# Designing a minibinder against a Ribonuclease P protein

Target, the Ribonuclease P protein component from Bacteroidota: MKSFSLPRKERIKGTTQPSLLFHNGSVFNEPPLLCRFISAKADCGGIQVLLAVPKKRLKRAVDRNRVRRRMREAWRLNVGALRDKCLNESVLLQVGLYYQSGEILPYSVIESKIKSLIQRLIKHHETTAR

Starting binder, 75 residues: GEEDEKEARKIFKELYEKFQNLSKEEFKKALEEFLEEKAAKGEKLYYKGTLAVLMFQMVKLDGIDKDDIYFEEPQ

The site centres on the target's β-sheet. The binder's third helix lies across target Arg36, Ile38, Leu50, Gln94 and Tyr98, while its second helix meets target Pro18 and Phe22. The binder's C-terminal tail hydrogen-bonds to the backbone of target Val49 and Leu51, passing the helical Arg68 and Arg72.

All structures and binding changes here come from computer prediction, with nothing measured at the bench. Each mutant is made from the incumbent, the best design so far, and compared with it.

## 1. I64Y

With I64Y, predicted affinity decreases sharply. Binder Ile64, in the loop after the third helix, rests against target Tyr98. The mutant cannot be placed reliably on the target, so its contacts are unknown. A rigid aromatic ring may be too large for the space that isoleucine fills.

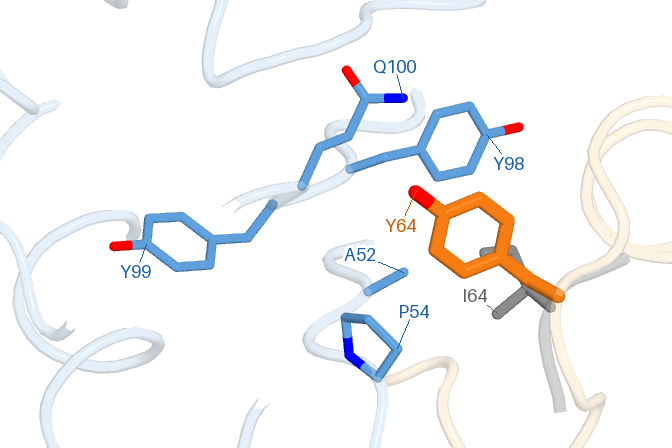
I64Y near target Ala52, Pro54 and Tyr98, with the old side chain gray, the new one orange and target residues blue. Here and below, any dashes link polar atoms that lie close in one sampled model; the description keeps to bonds found in a majority of the models.

## 2. G1Q/L54Y

G1Q/L54Y is predicted to impair binding. Binder Gly1 has no lasting contact, whereas Leu54, in the third helix, nestles among target Arg36, Ile38, Leu50, Gln94 and Val95. The mutant's binding geometry is uncertain. Crowding by tyrosine is the likelier cause, although the changes are not separated.

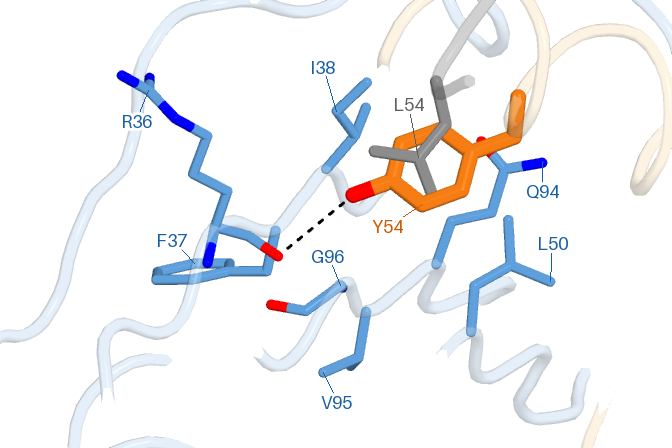
L54Y among target Arg36, Ile38, Leu50 and Gln94.

## 3. Y70W

Y70W leaves predicted affinity about the same. In the tail, binder Tyr70 pairs its backbone with target Leu51 and both touches and hydrogen-bonds to target Arg68. Tryptophan keeps the pairing and lies against both residues, but lacks the bond to Arg68. The binder shifts, losing contacts with target Phe22 and Ile12 while its Asp68 gains a salt bridge to target Lys55. These gains and losses may cancel.

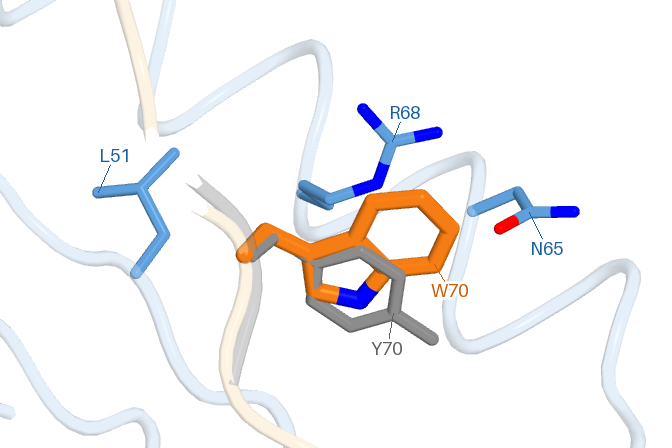
Y70W beside target Leu51, Asn65 and Arg68.

## 4. K44Q/L54D

Predicted affinity decreases steeply with K44Q/L54D, and no dependable complex emerges. Binder Lys44, in the third helix, only grazes target Gly14. Suspicion falls on Asp54, which would put a charge where leucine covers target Ile38 and Leu50. Both mutants at position 54 suggest a need for a medium-sized nonpolar side chain, though each carries a second change.

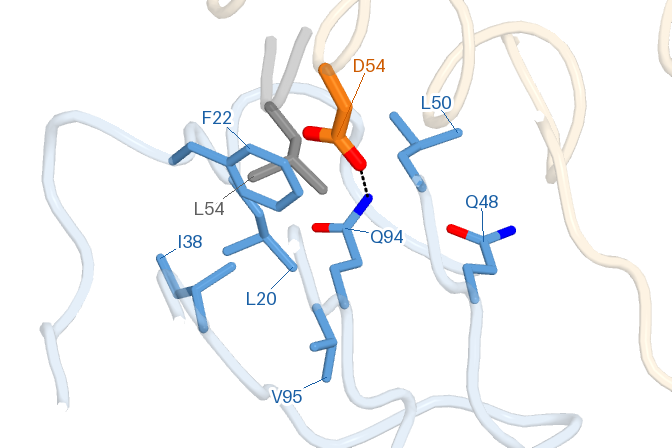
L54D near target Ile38, Gln48, Leu50 and Gln94.

## 5. E36K/D68N

E36K/D68N has little effect on predicted affinity. In the second helix, binder Glu36 touches target Pro18, a contact lysine does not keep. In the tail, Asp68 touches target Pro54 and Lys55 and hydrogen-bonds to the latter's backbone; asparagine merely rests against Lys55. Binder Tyr70 loses its bond to target Arg68, while new contacts with target Ile47, Gln48 and Leu50 may compensate.

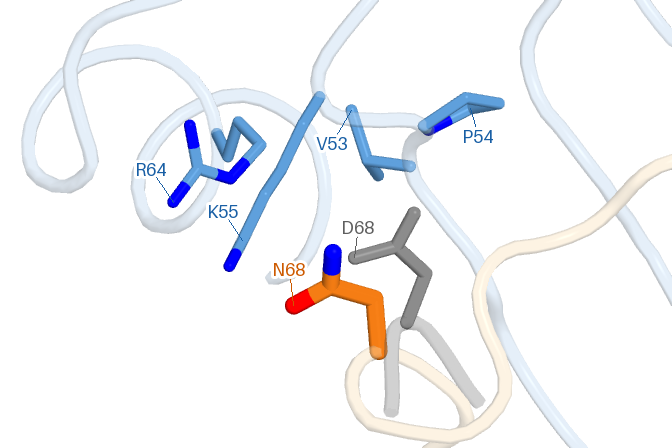
D68N near target Val53, Pro54 and Lys55.

## 6. Q75D

Predicted affinity holds steady with Q75D. The binder's last residue gives up its contact with target Arg76 and just brushes target Arg83. Contacts with target Pro18, Ile12 and Lys55 also lapse. An acid near arginines does not automatically form a salt bridge, perhaps especially at a mobile chain end.

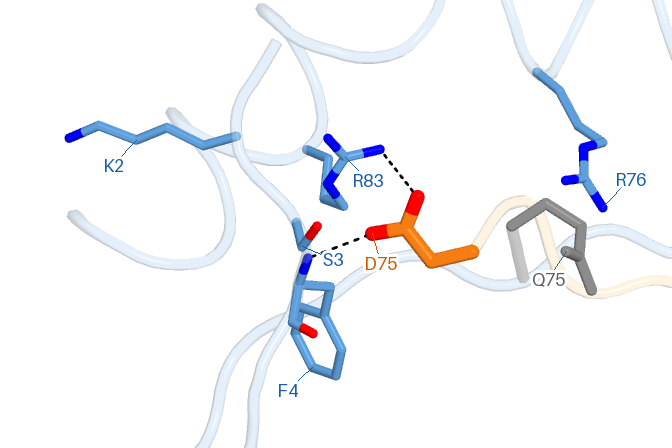
Q75D near target Phe4, Arg76 and Arg83.

## 7. I64W

I64W is predicted to impair binding severely. Tryptophan replaces the isoleucine that leans on target Tyr98, and the complex can no longer be modelled with confidence. Together with I64Y, this suggests that binder position 64 has no room for a large ring.

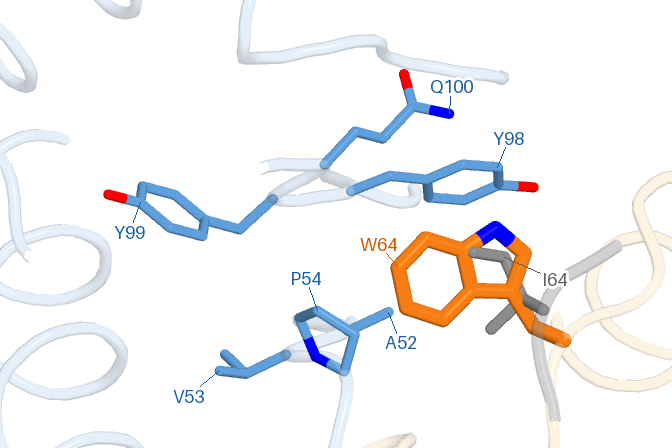
I64W near target Ala52, Pro54 and Tyr98.

## 8. L31F

For L31F, predicted affinity is essentially unchanged. Phenylalanine in the binder's second helix meets target Phe22 just as leucine does, so either hydrophobic side chain seems adequate. Elsewhere, binder Asp68 gains a salt bridge to target Lys55, and binder Tyr70 loses its hydrogen bond to target Arg68.

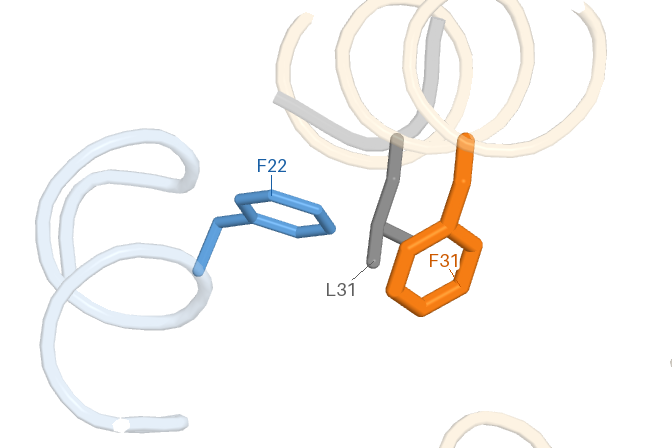
L31F beside target Phe22.

## 9. I64L/Y70E

Predicted affinity increases with I64L/Y70E. Binder Leu64 keeps the contact with target Tyr98, consistent with a space suited to an aliphatic side chain. Glu70 keeps the backbone pairing with target Leu51 and replaces tyrosine's hydrogen bond to target Arg68 with salt bridges to Arg68 and Arg72. Binder Met55 also reaches target Leu50, and binder Asp68 forms a salt bridge with target Lys55.

Charge pairing at position 70 is an attractive explanation, but neither change is tested alone. This mutant becomes the incumbent.

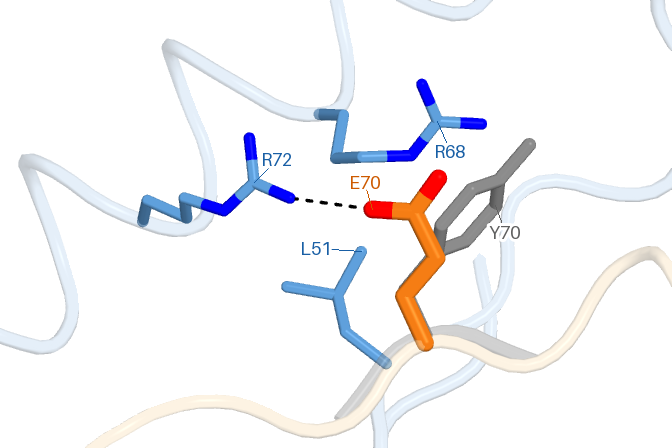
Y70E beside target Leu51, Arg68 and Arg72.

## 10. M58S

M58S brings a large decrease in predicted affinity. From the third helix, binder Met58 reaches across the target's sheet to Leu50, Gly96 and Tyr98. With serine, no trustworthy arrangement is found. The short, polar side chain probably leaves this hydrophobic surface unfilled.

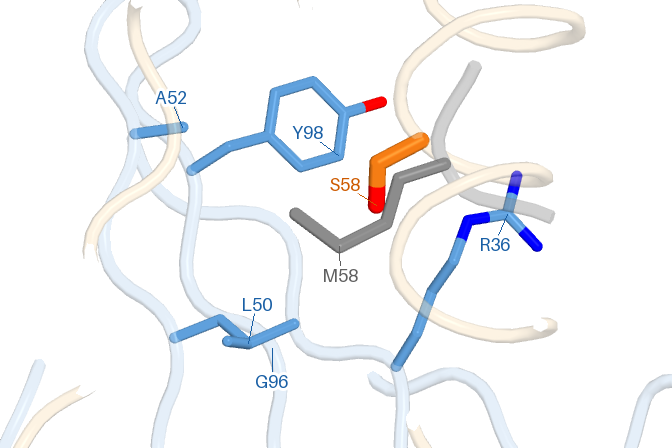
M58S near target Leu50, Gly96 and Tyr98.

## 11. K28R

K28R is predicted to impair binding. Binder Lys28, in the second helix, lies against target Phe22, while arginine finds no consistent partner. The binder shifts, and its Gln57 parts from target Arg36. Charge is conserved, so the difference may lie in how well each side chain fits against the ring.

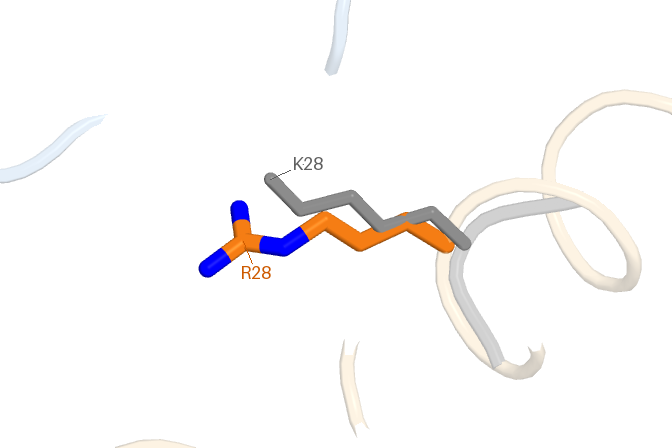
K28R, with the old binder laid onto the new pose and no target residue near enough to draw.

## 12. M58Y

Predicted affinity decreases greatly with M58Y, and the binder's placement becomes uncertain. Tyrosine has ample bulk to cover target Leu50, Gly96 and Tyr98, but lacks methionine's slender flexibility. Since serine also does poorly, binder position 58 appears to require a close match in shape.

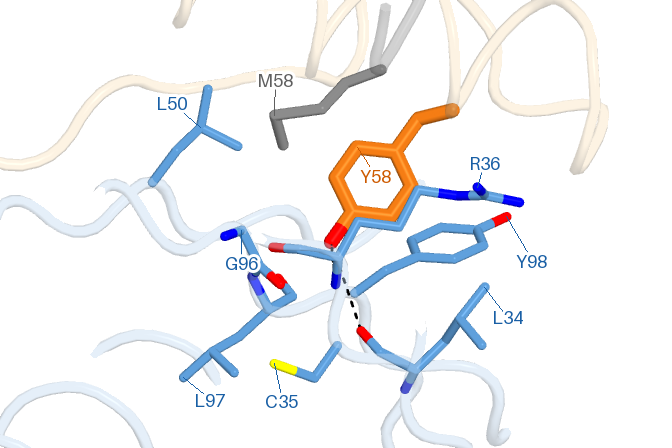
M58Y near target Arg36, Leu50, Gly96 and Tyr98.

## 13. L61D

L61D is predicted to improve binding. Binder Leu61, late in the third helix, rests on target Arg36, and aspartate makes only glancing contact there. Binder Met55 loses target Leu50, and binder Gln57 loses target Phe22. The contacts do not explain the gain. General attraction to this basic target could contribute, but Asp61 shows no salt bridge. The change joins the incumbent.

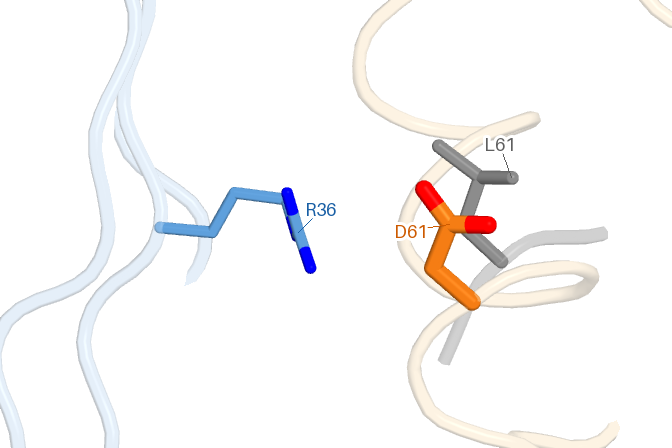
L61D beside target Arg36.

## 14. E43P

With E43P, predicted affinity increases. Binder Glu43, near the start of the third helix, has no regular partner, whereas proline sits against target Ile12. Binder Tyr47 also gains a hydrogen bond to the backbone of target Lys41. Proline is often comfortable in a helix's first turn, and it may steady this one while adding nonpolar contact. The incumbent now includes Pro43.

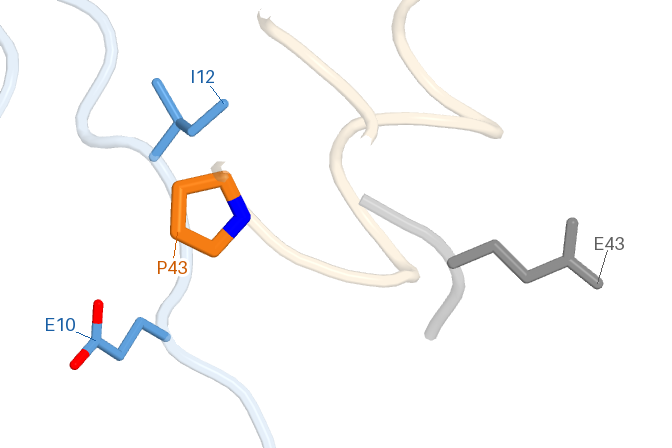
E43P near target Glu10 and Ile12, with the old binder laid onto the new pose.

## 15. L35R/D68M

L35R/D68M is predicted to impair binding heavily, leaving no reliable model of the complex. Binder Leu35, in the second helix, contacts target Pro18, and arginine brings a charge to that nonpolar spot. Methionine cannot reproduce binder Asp68's side-chain hydrogen bonding or its salt bridge to target Lys55. Either change could matter, although the earlier tolerance of Asn68 argues against losing that charge as the sole cause.

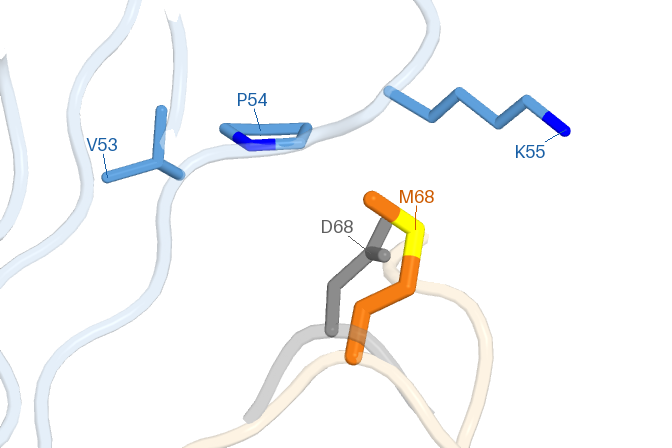
D68M near target Val53, Pro54 and Lys55.

## 16. P43E/E70Y

Predicted affinity decreases substantially with P43E/E70Y, which restores two starting residues. Binder Glu43 loses proline's contact with target Ile12. Tyr70 keeps the backbone pairing and still touches target Arg68, but the salt bridges to Arg68 and Arg72 disappear. The binder shifts, losing hydrogen bonds to target Lys41 and Lys56 while gaining contact with target Arg76. The result supports Pro43 and Glu70 as a pair, without dividing the credit.

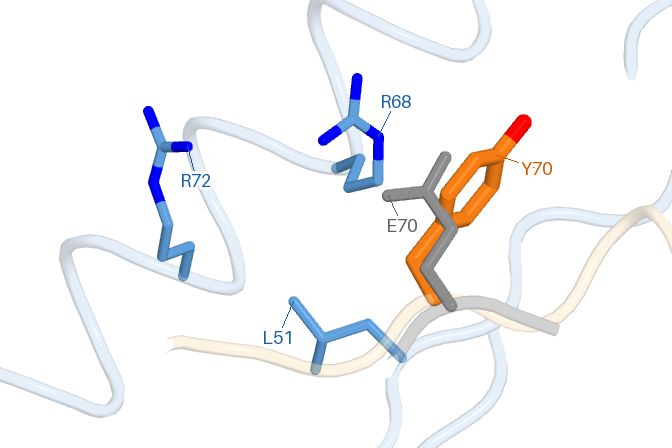
E70Y beside target Leu51, Arg68 and Arg72.

## 17. Y46L

Y46L causes a steep decrease in predicted affinity. In the incumbent, binder Tyr46 of the third helix only skims target Thr16. Leucine instead contacts target Phe22, and the binder moves. Some contacts are gained, but binder Leu31 leaves Phe22 and binder Tyr47 loses target Lys41 and Ala42. Tyr46 may therefore help position its neighbours despite having little direct contact.

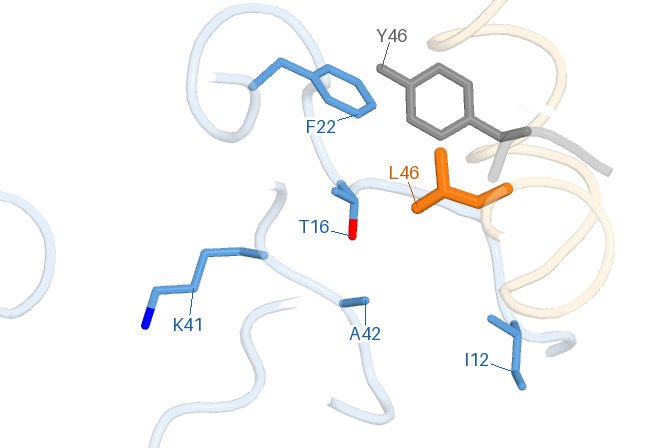
Y46L near target Ile12, Thr16, Phe22 and Lys41.

## 18. Y47Q/E72I

Y47Q/E72I is predicted to impair binding. In the third helix, glutamine keeps binder Tyr47's contact with target Leu92 and its backbone bond to target Gln94, but loses target Lys41 and Ala42. In the tail, isoleucine preserves binder Glu72's backbone pairing with target Val49 and its neighbouring contacts, but cannot form the salt bridge to target Arg72. Binder Gln75 gains contact with target Arg76. Either lost polar interaction could contribute to the decrease.

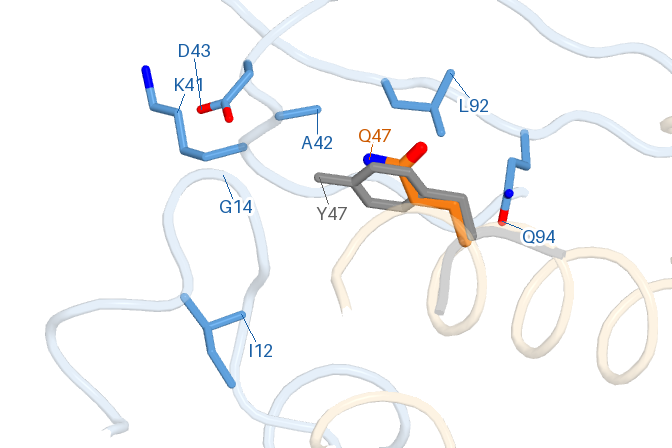
Y47Q near target Lys41, Ala42, Leu92 and Gln94.

## What this target wants from a binder

The best design carries E43P/L61D/I64L/Y70E. Its interface is modelled with confidence, and its predicted affinity is far higher than that of the starting binder.

Final sequence: GEEDEKEARKIFKELYEKFQNLSKEEFKKALEEFLEEKAAKGPKLYYKGTLAVLMFQMVKDDGLDKDDIEFEEPQ

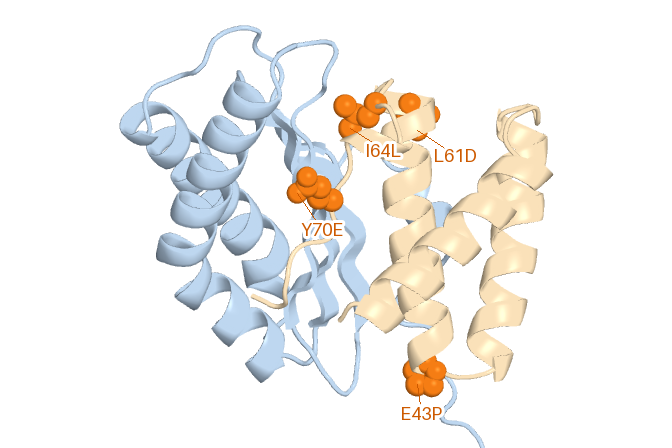
The final complex, with the target pale blue, the binder pale orange and side chains that differ from the start shown as orange spheres.

Over the target's sheet, the predictions favor closely fitting, nonaromatic hydrophobic side chains: binder Leu54 against target Ile38 and Leu50, Met58 across target Leu50, Gly96 and Tyr98, and leucine or isoleucine at binder position 64 beside Tyr98. Mutants with large rings at these positions, or small polar residues at 54 or 58, all fare worse.

Along the tail, they favor backbone pairing with target Val49 and Leu51, with glutamates at binder positions 70 and 72 facing the target's Arg68 and Arg72. The evidence for both acids comes from paired changes. Binder Asp62 keeps its salt bridge to target Arg36, although it is never varied, and aspartate is preferred to leucine at neighbouring position 61 for reasons that remain unclear. An acid at the very end of the tail brings no predicted gain.

Around the edges, the predictions favor binder Pro43 against target Ile12, Tyr46 and, less certainly, Tyr47 just beyond it, and Lys28 with leucine or phenylalanine at position 31 against target Phe22. The swaps to avoid here are arginine at 28, leucine at 46, and the combination of arginine at 35 with methionine at 68.